# Antibody Fv variants against a RING-type E3 ubiquitin transferase

Target, a RING-type E3 ubiquitin transferase from Pentapetalae: MVPASTEAIVSLPKKKEDGDEIESCSVCLEELPVGAVVSTLPCSHVFHSDCILKWLNKSHYCPICRFEMPIDE

Starting Fv, numbered sequentially along each chain: VH: EVQLVESGGGLVQPGGSLRLSCVASGFTFSDFEMNWVRQAPGKGLEWLSYIHKNGGTAYYADSVKGRFTISRDNAKNSMYLQMNSLRAEDTAVYYCVRFQSGSPSSSDDPLLVSWGQGTLVTVSS VL: DIVMTQSPLSLPVTPGEPASISCRSSQSLLMAGYNQLDWYLQKPGQSPQLLIYLASRRASGVPDRFSGSGSGTDFTLKISRVEAEDVGVYYCMQVADDITFGQGTRLEIK

Computed backbone of the complex, before any changes:
């Protein structure tokens, strides 16, 4: 497995969830409550930031659509 | 339509070398990682090698490490497998494979997986 | 390496009857909330074709008589009614840690 690059992980947009709807985190299978810190991948899939960080330190693929994140050389 | 066409297979003696080619069409080749998978006659599938779209990062199964070299030429939409020090157990059909790819432009969860038709390598004394 | 074990290795089936193929992994394939397991069919004389991805999602053009289930280390491919065109070798493949295949299950019409 090839992790995502350090720059790609650090540069992920982080946002507190403040929408009217509850969303589910695909990594941890939990709802995304208002105030949760979430990250969005370039393929537009949304995850709890901690969940996707753990995954991207092992693999450079989106867990849902397998979009390829940048890797270190 | 996506197409992957392998070539370069044939009969070779043990200790010999072959270079396989895979020519891609129907997609932006330089955007995708590529793989080689082989299948010995009457046996299952074995993943062999991966090459990143940058052409500089490659990974190999232990069974071929040090003997096989994967490479790509994005300008020619081509991937290669240089096989050296060939052994009887390397006899197989060799497939060029694009296993996975999500696209930022896709609105659905498409999984773009494509296999070539395969090219036969026979290593026989 | 994650070891993938399929059973049965040979599966004779009467046309119109259901079939079930098991795949077990030596480690959990549940990564980021999704099971990183795919199913392939290799029909006689053809290259493999994707049937199921992420354990349960059918690939484009795959008939709905094919379904996948399971999570973690234990996965199943089911065919609700086997047809003559379903003959071939079925492989599970994991992508959670590199790529490894099961040994294959040969489905035959009896």
């Amino acid at each position: 497995m090839v992790p995502a690059s350090t720059e790609a992980i650090v540069s992920l947009p982080k946002k507190k969830e403040d929408g009217d709807e509850i969303e589910s985190c695909s990594v941890c299978l939990e709802e995304l409550p208002v105030g949760a810190v979430v990250s969005t991948l370039p393929c537009s899939h949304v995850f709890h930031s901690d969940c996707i960080l753990k995954w991207l330190n092992k693999s450079h693929y989106c867990p849902i659509c397998r979009f390829e994140m940048p890797i270190d050389e | 339509e996506v197409q992957l066409v392998e070539s370069g297979g044939g009969l070779v003696q043990p200790g010999g070398s072959l270079r396989l080619s895979c020519v891609a069409s129907g997609f932006t080749f330089s955007d995708f990682e590529m793989n080689w998978v082989r299948q010995a006659p009457g046996k299952g599938l074995e993943w062999l090698s991966y090459i990143h779209k940058n052409g500089g990062t490659a990974y190999y199964a232990d069974s071929v490490k040090g003997r096989f070299t994967i490479s790509r030429d994005n300008a020619k939409n081509s991937m290669y497998l240089q096989m050296n020090s060939l052994r009887a157990e390397d006899t197989a059909v060799y497939y060029c494979v694009r296993f996975q790819s999500g696209s930022p432009s896709s609105s659905d969860d498409p999984l773009l997986v494509s296999w070539g038709q395969g090219t036969l390598v026979t290593v026989s004394s | 390496d994650i070891v993938m074990t399929q059973s049965p290795l040979s599966l004779p089936v009467t046309p119109g009857e259901p079939a079930s193929i098991s795949c077990r992994s030596s480690q959990s394939l549940l990564m980021a909330g999704y099971n990183q397991l795919d199913w392939y069919l290799q029909k006689p004389g053809q290259s493999p074709q994707l049937l199921i991805y992420l354990a349960s999602r059918r690939a484009s053009g795959v008939p709905d008589r094919f379904s996948g289930s399971g999570s973690g280390t234990d996965f199943t491919l089911k065919i609700s009614r086997v047809e003559a065109e379903d003959v071939g070798v079925y492989y599970c493949m994991q992508v959670a840690d590199d790529i490894t295949f099961g040994q294959g299950t040969r489905l035959e019409i009896k």

All structures and binding effects described here are computed, not measured.

## VH CDR1 and target Glu68

With serine in place of VH Glu33, the first variant is a better predicted binder. The glutamate hydrogen-bonds to target His60 and Tyr61 but sits close to the like charge of target Glu68. Serine gives up those bonds and bonds to Glu68 instead, as does VH Tyr50. Relief of charge repulsion probably explains the gain, and this variant becomes the baseline.

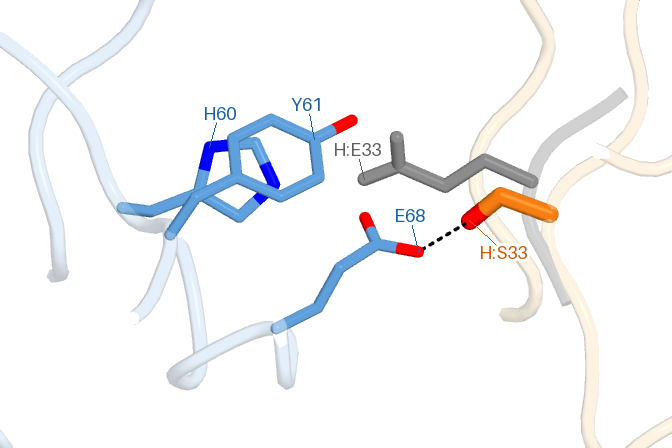
Serine in place of VH Glu33 near target His60, Tyr61 and Glu68, with the old side chain gray, the new one orange and target residues blue. Only one of the repeated predictions is pictured each time, with dashes for its possible hydrogen bonds; a bond that most other predictions lack is treated as absent in the text.

## VL CDR1 and the target loops at Ser26 and Pro63

Asparagine in place of VL Tyr34 lowers predicted affinity. The tyrosine packs against target Ser26 and Ile64, whereas asparagine bonds to the Ser26 backbone and touches target Pro63. The new hydrogen bond apparently cannot make up for the ring's broad surface.

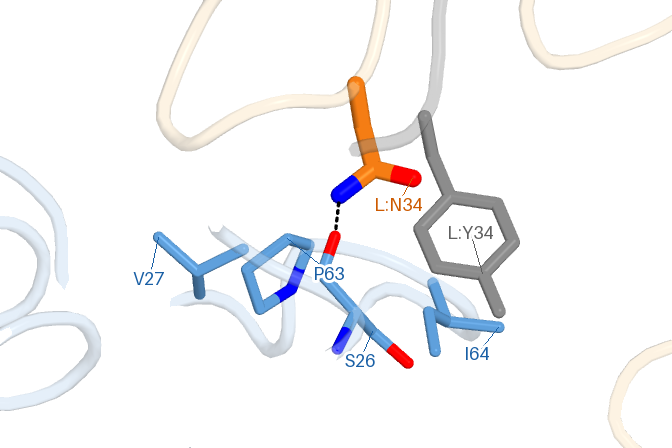
Asparagine in place of VL Tyr34, with target Ser26, Val27, Pro63 and Ile64.

The same asparagine, combined with isoleucine in place of VH Gly102 and glycine in place of VL Leu30, is also predicted to bind worse. Asparagine again loses target Ile64, the backbone bond from VH position 102 to target Cys65 disappears, and VL Gly30 makes no lasting contact. Since asparagine is unfavorable alone, the other edits need not be responsible.

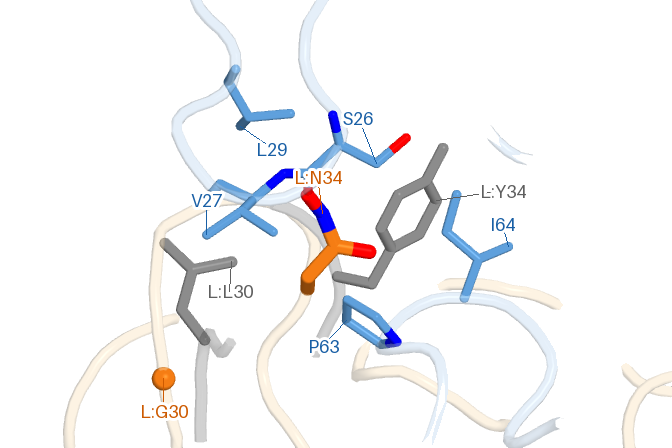
Asparagine in place of VL Tyr34 and glycine in place of VL Leu30, with target Ser26, Val27, Leu29, Pro63 and Ile64.

## The VH loops and VL contacts along target His60 to Glu73

Tyrosine in place of VH His52, asparagine in place of VH Gln100 and glutamate in place of VH Pro110 together leave predicted affinity about the same. Tyrosine keeps the histidine's contact with target Ile71 and reaches Glu73. Asparagine retains the bond to target Glu68 and adds one to Tyr61, while VH position 110 has no stable contact either way. The added contacts bring no net benefit, so the baseline stays.

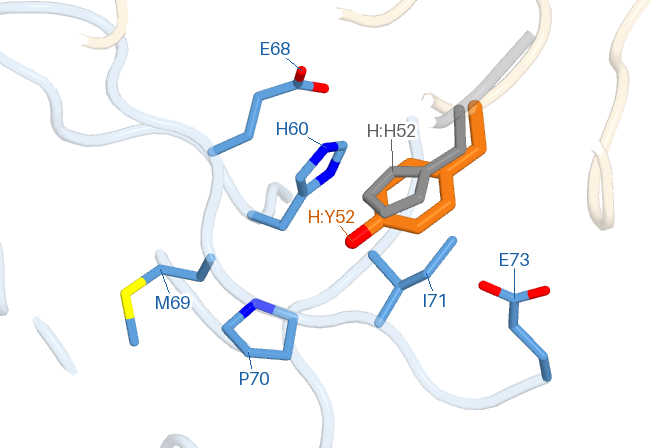
Tyrosine in place of VH His52, with target His60, Glu68, Met69, Pro70, Ile71 and Glu73.

A variant with leucine in place of VH Gly102, aspartate in place of VH Leu111 and glutamate in place of VL Tyr34 is a far poorer predicted binder. It cannot be placed reliably on the target, so its contacts are unknown. In the baseline, these positions touch target Cys65, Arg66, and Ser26 with Ile64, respectively. Turning two packing side chains into acids may be costly, but the edits are not separated.

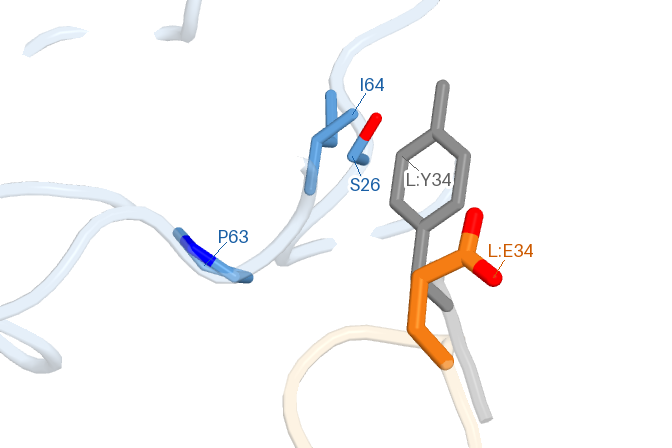
Glutamate in place of VL Tyr34, with target Ser26, Pro63 and Ile64.

Leucine in place of VH His52 has essentially no predicted effect. Like histidine it rests on target Ile71, and it also reaches target Val2, while VH Thr57 loses its own Ile71 contact. The position seems to accept an aliphatic side chain as readily as a ring.

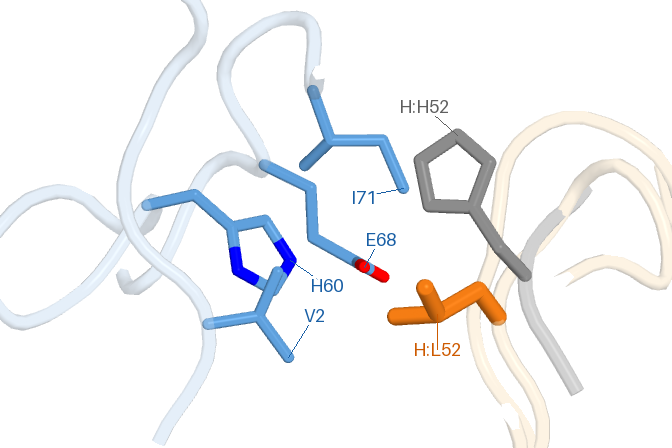
Leucine in place of VH His52, with target Val2, His60, Glu68 and Ile71.

With histidine in place of VH Ser33, serine in place of VL Asp38 and serine in place of VL Leu54, the Fv is predicted to bind much more weakly. No dependable binding arrangement emerges. The replaced residues supply a hydrogen bond to target Glu68, a salt bridge to Arg66 and nonpolar contact with Ile64, and any of these losses could contribute.

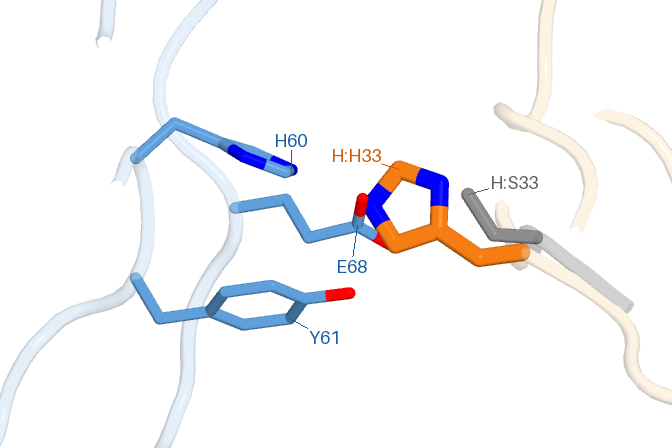
Histidine in place of VH Ser33, overlaid on the baseline's pose, with target His60, Tyr61 and Glu68.

Leucine in place of VH Gly102, now alone, is predicted to bind about as well as the baseline. It trades the backbone bond to target Cys65 for packing against Phe67, and VL Gln36 loses its bond to target Arg66. This tolerance suggests that the earlier variant containing this leucine suffered mainly from its acidic edits.

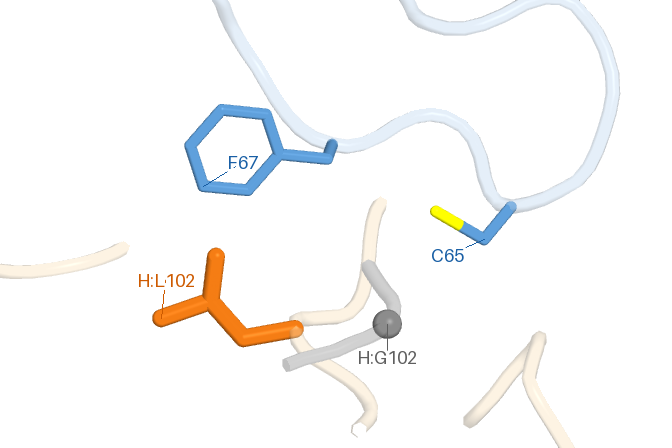
Leucine in place of VH Gly102, with target Cys65 and Phe67.

Pairing tyrosine in place of VH His52 with phenylalanine in place of VL Val95 raises predicted affinity. Tyrosine keeps the contact with target Ile71. Where valine touches only target Arg66, phenylalanine also meets Tyr61, offering a flat surface suited to both an arginine and another ring. Elsewhere, VH Tyr50 gains a bond to target His60. Phenylalanine is a plausible source of the gain, though it is not isolated here, and both edits enter the baseline.

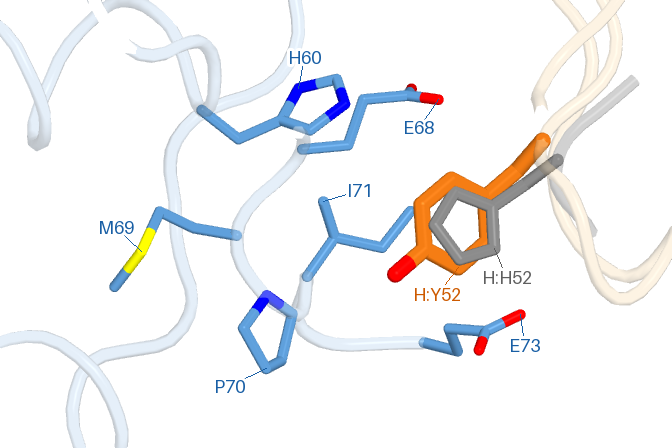
Tyrosine in place of VH His52, with target His60, Glu68, Met69, Pro70, Ile71 and Glu73.

Serine in place of VH Asn54, arginine in place of VH Gln100 and alanine in place of VH Gly102 give a variant predicted to bind more tightly. Serine preserves the bond to target Glu73. Arginine exchanges glutamine's bond to target Glu68 for one to the Ile64 backbone, and still lies against Arg66 despite their like charges. Alanine keeps the backbone bond to target Cys65 while adding packing on Cys65 and Phe67, and VH Ser101 now bonds to the target's Arg66 backbone. A closer fit of VH CDR3 may underlie the gain, and all three edits are carried forward.

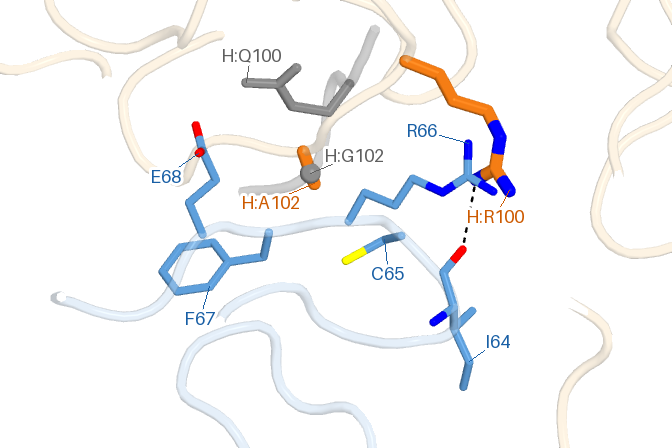
Arginine in place of VH Gln100 and alanine in place of VH Gly102, with target Ile64, Cys65, Arg66, Phe67 and Glu68.

Glycine in place of VH Lys53 and lysine in place of VL Leu54 have a strongly negative predicted effect. The variant yields no trustworthy pose. VH Lys53 only grazes target Glu68, but VL Leu54 packs on Ile64, so a lysine there would put charge against a nonpolar residue and near target Arg66. That is a reasonable explanation, although the glycine may also matter.

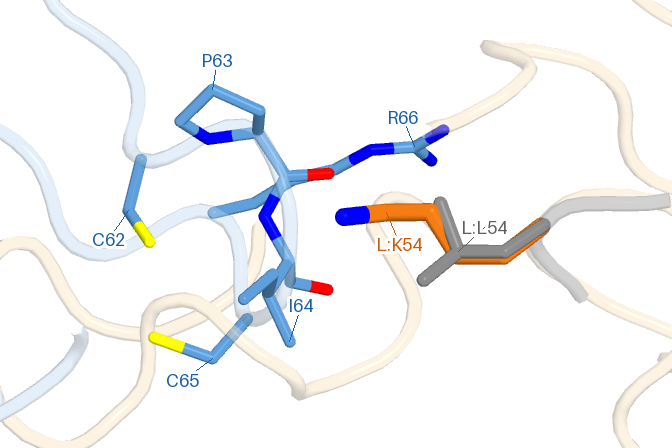
Lysine in place of VL Leu54, overlaid on the baseline's pose, with target Cys62, Pro63, Ile64, Cys65 and Arg66.

## VL CDR1, VL CDR3 and the target's N-terminal region

For histidine in place of VL Leu30 with valine in place of VL Asp98, predicted affinity is much lower. Leucine's packing on target Ser26 gives way to a glancing contact with Val27, and valine cannot reproduce the aspartate's bond to the target's Met1 backbone. The pose shifts, and VH Arg100 loses its bond to target Ile64. These peripheral residues may help orient the Fv.

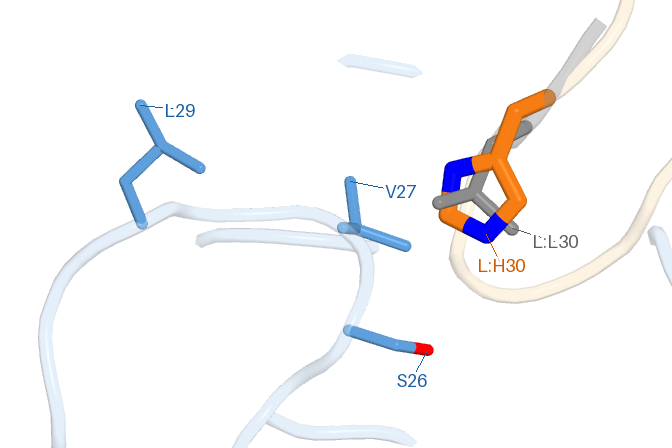
Histidine in place of VL Leu30, with target Ser26, Val27 and Leu29.

The variant with valine in place of VL Gly33 and proline in place of VL Phe95 is predicted to bind far worse. Valine makes more contact than glycine, bonding to the target's Ser26 backbone and packing on Ser26 and Leu29. Proline has a backbone bond to target Arg66 but loses the ring's packing on Tyr61 and Arg66, and VH Arg100 again lets go of target Ile64. Both edits restrict the backbone, which could distort their loops.

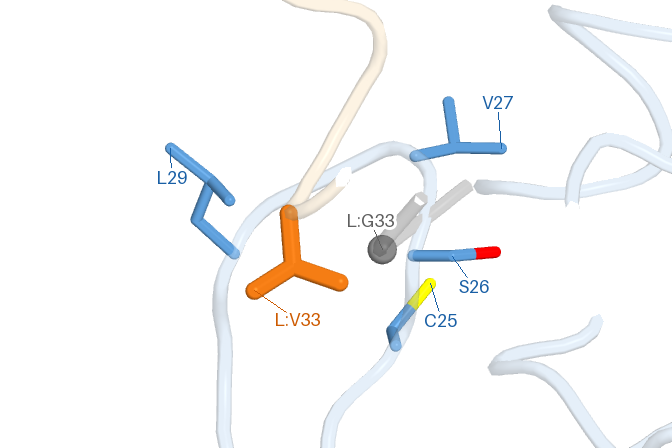
Valine in place of VL Gly33, with target Cys25, Ser26, Val27 and Leu29.

## VH CDR2 and target Glu73

Histidine in place of VH Gly56 leaves predicted binding largely unchanged, and the baseline stays. Both residues only brush target Glu73. Elsewhere, VH CDR3 gains backbone bonds to target Arg66, while VL Asp38 loses its salt bridge to Arg66 and VL Phe95 its contact with target Tyr61. These distant changes may offset one another.

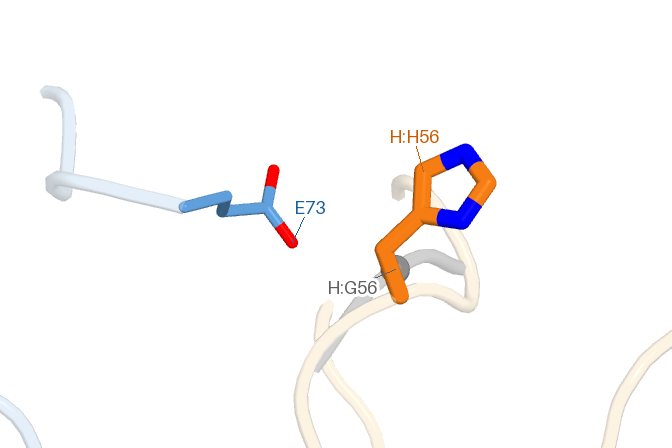
Histidine in place of VH Gly56, with target Glu73.

## VL CDR3 and target Tyr61

Glutamine in place of VL Phe95 makes a poorer predicted binder. It still packs on target Arg66 but no longer on Tyr61, and VH Tyr50 loses its bond to target Glu68. This single edit supports a preference for the aromatic ring, although the preceding variant loses the Tyr61 contact without a net cost.

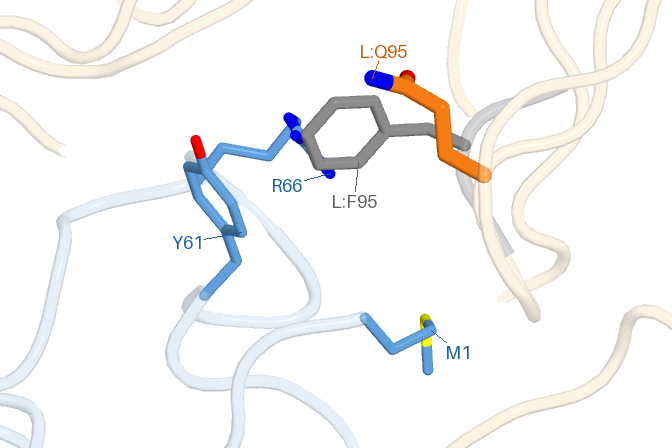
Glutamine in place of VL Phe95, with target Met1, Tyr61 and Arg66.

## The resulting Fv

The best design carries VH Ser33, Tyr52, Ser54, Arg100 and Ala102 with VL Phe95. It is predicted to bind far better than the starting Fv, with moderate confidence in the modelled interface.

Its sequence: VH: EVQLVESGGGLVQPGGSLRLSCVASGFTFSDFSMNWVRQAPGKGLEWLSYIYKSGGTAYYADSVKGRFTISRDNAKNSMYLQMNSLRAEDTAVYYCVRFRSASPSSSDDPLLVSWGQGTLVTVSS VL: DIVMTQSPLSLPVTPGEPASISCRSSQSLLMAGYNQLDWYLQKPGQSPQLLIYLASRRASGVPDRFSGSGSGTDFTLKISRVEAEDVGVYYCMQFADDITFGQGTRLEIK

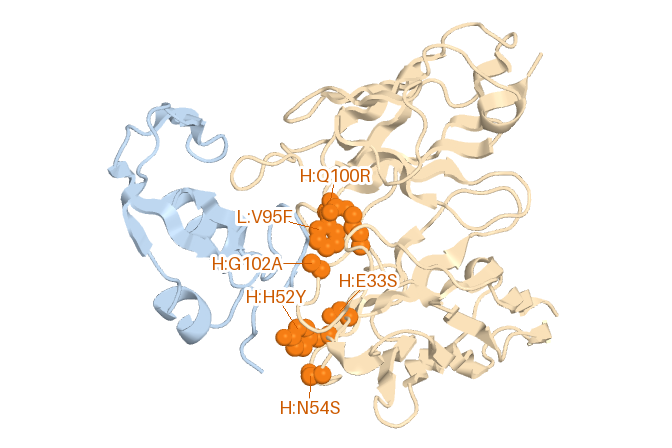
The whole final complex, with the target pale blue, the Fv pale orange and side chains that differ from the start as orange spheres.

## What the target wants

The interface centers on target His60 to Glu68. The clearest predicted preferences are a small, neutral hydrogen-bonding residue at VH 33 beside target Glu68, an aromatic at VL 34 against target Ile64, and an aromatic at VL 95 against target Tyr61 and Arg66. From combined edits, the predictions also favor VH Arg100 and Ala102 along the target backbone at Ile64 and Cys65, with Ser54 at target Glu73, and Tyr52 or another side chain able to pack on target Ile71.

The predictions disfavor an acid at VH 33 and polar amides at VL 34 or 95. Less certainly, they favor keeping VL Leu54 on target Ile64, VL Asp38 by target Arg66, and VL Leu30, Gly33 and Asp98 at the edge. They also argue against putting charge on nonpolar packing sites, or trading broad packing for a new hydrogen bond.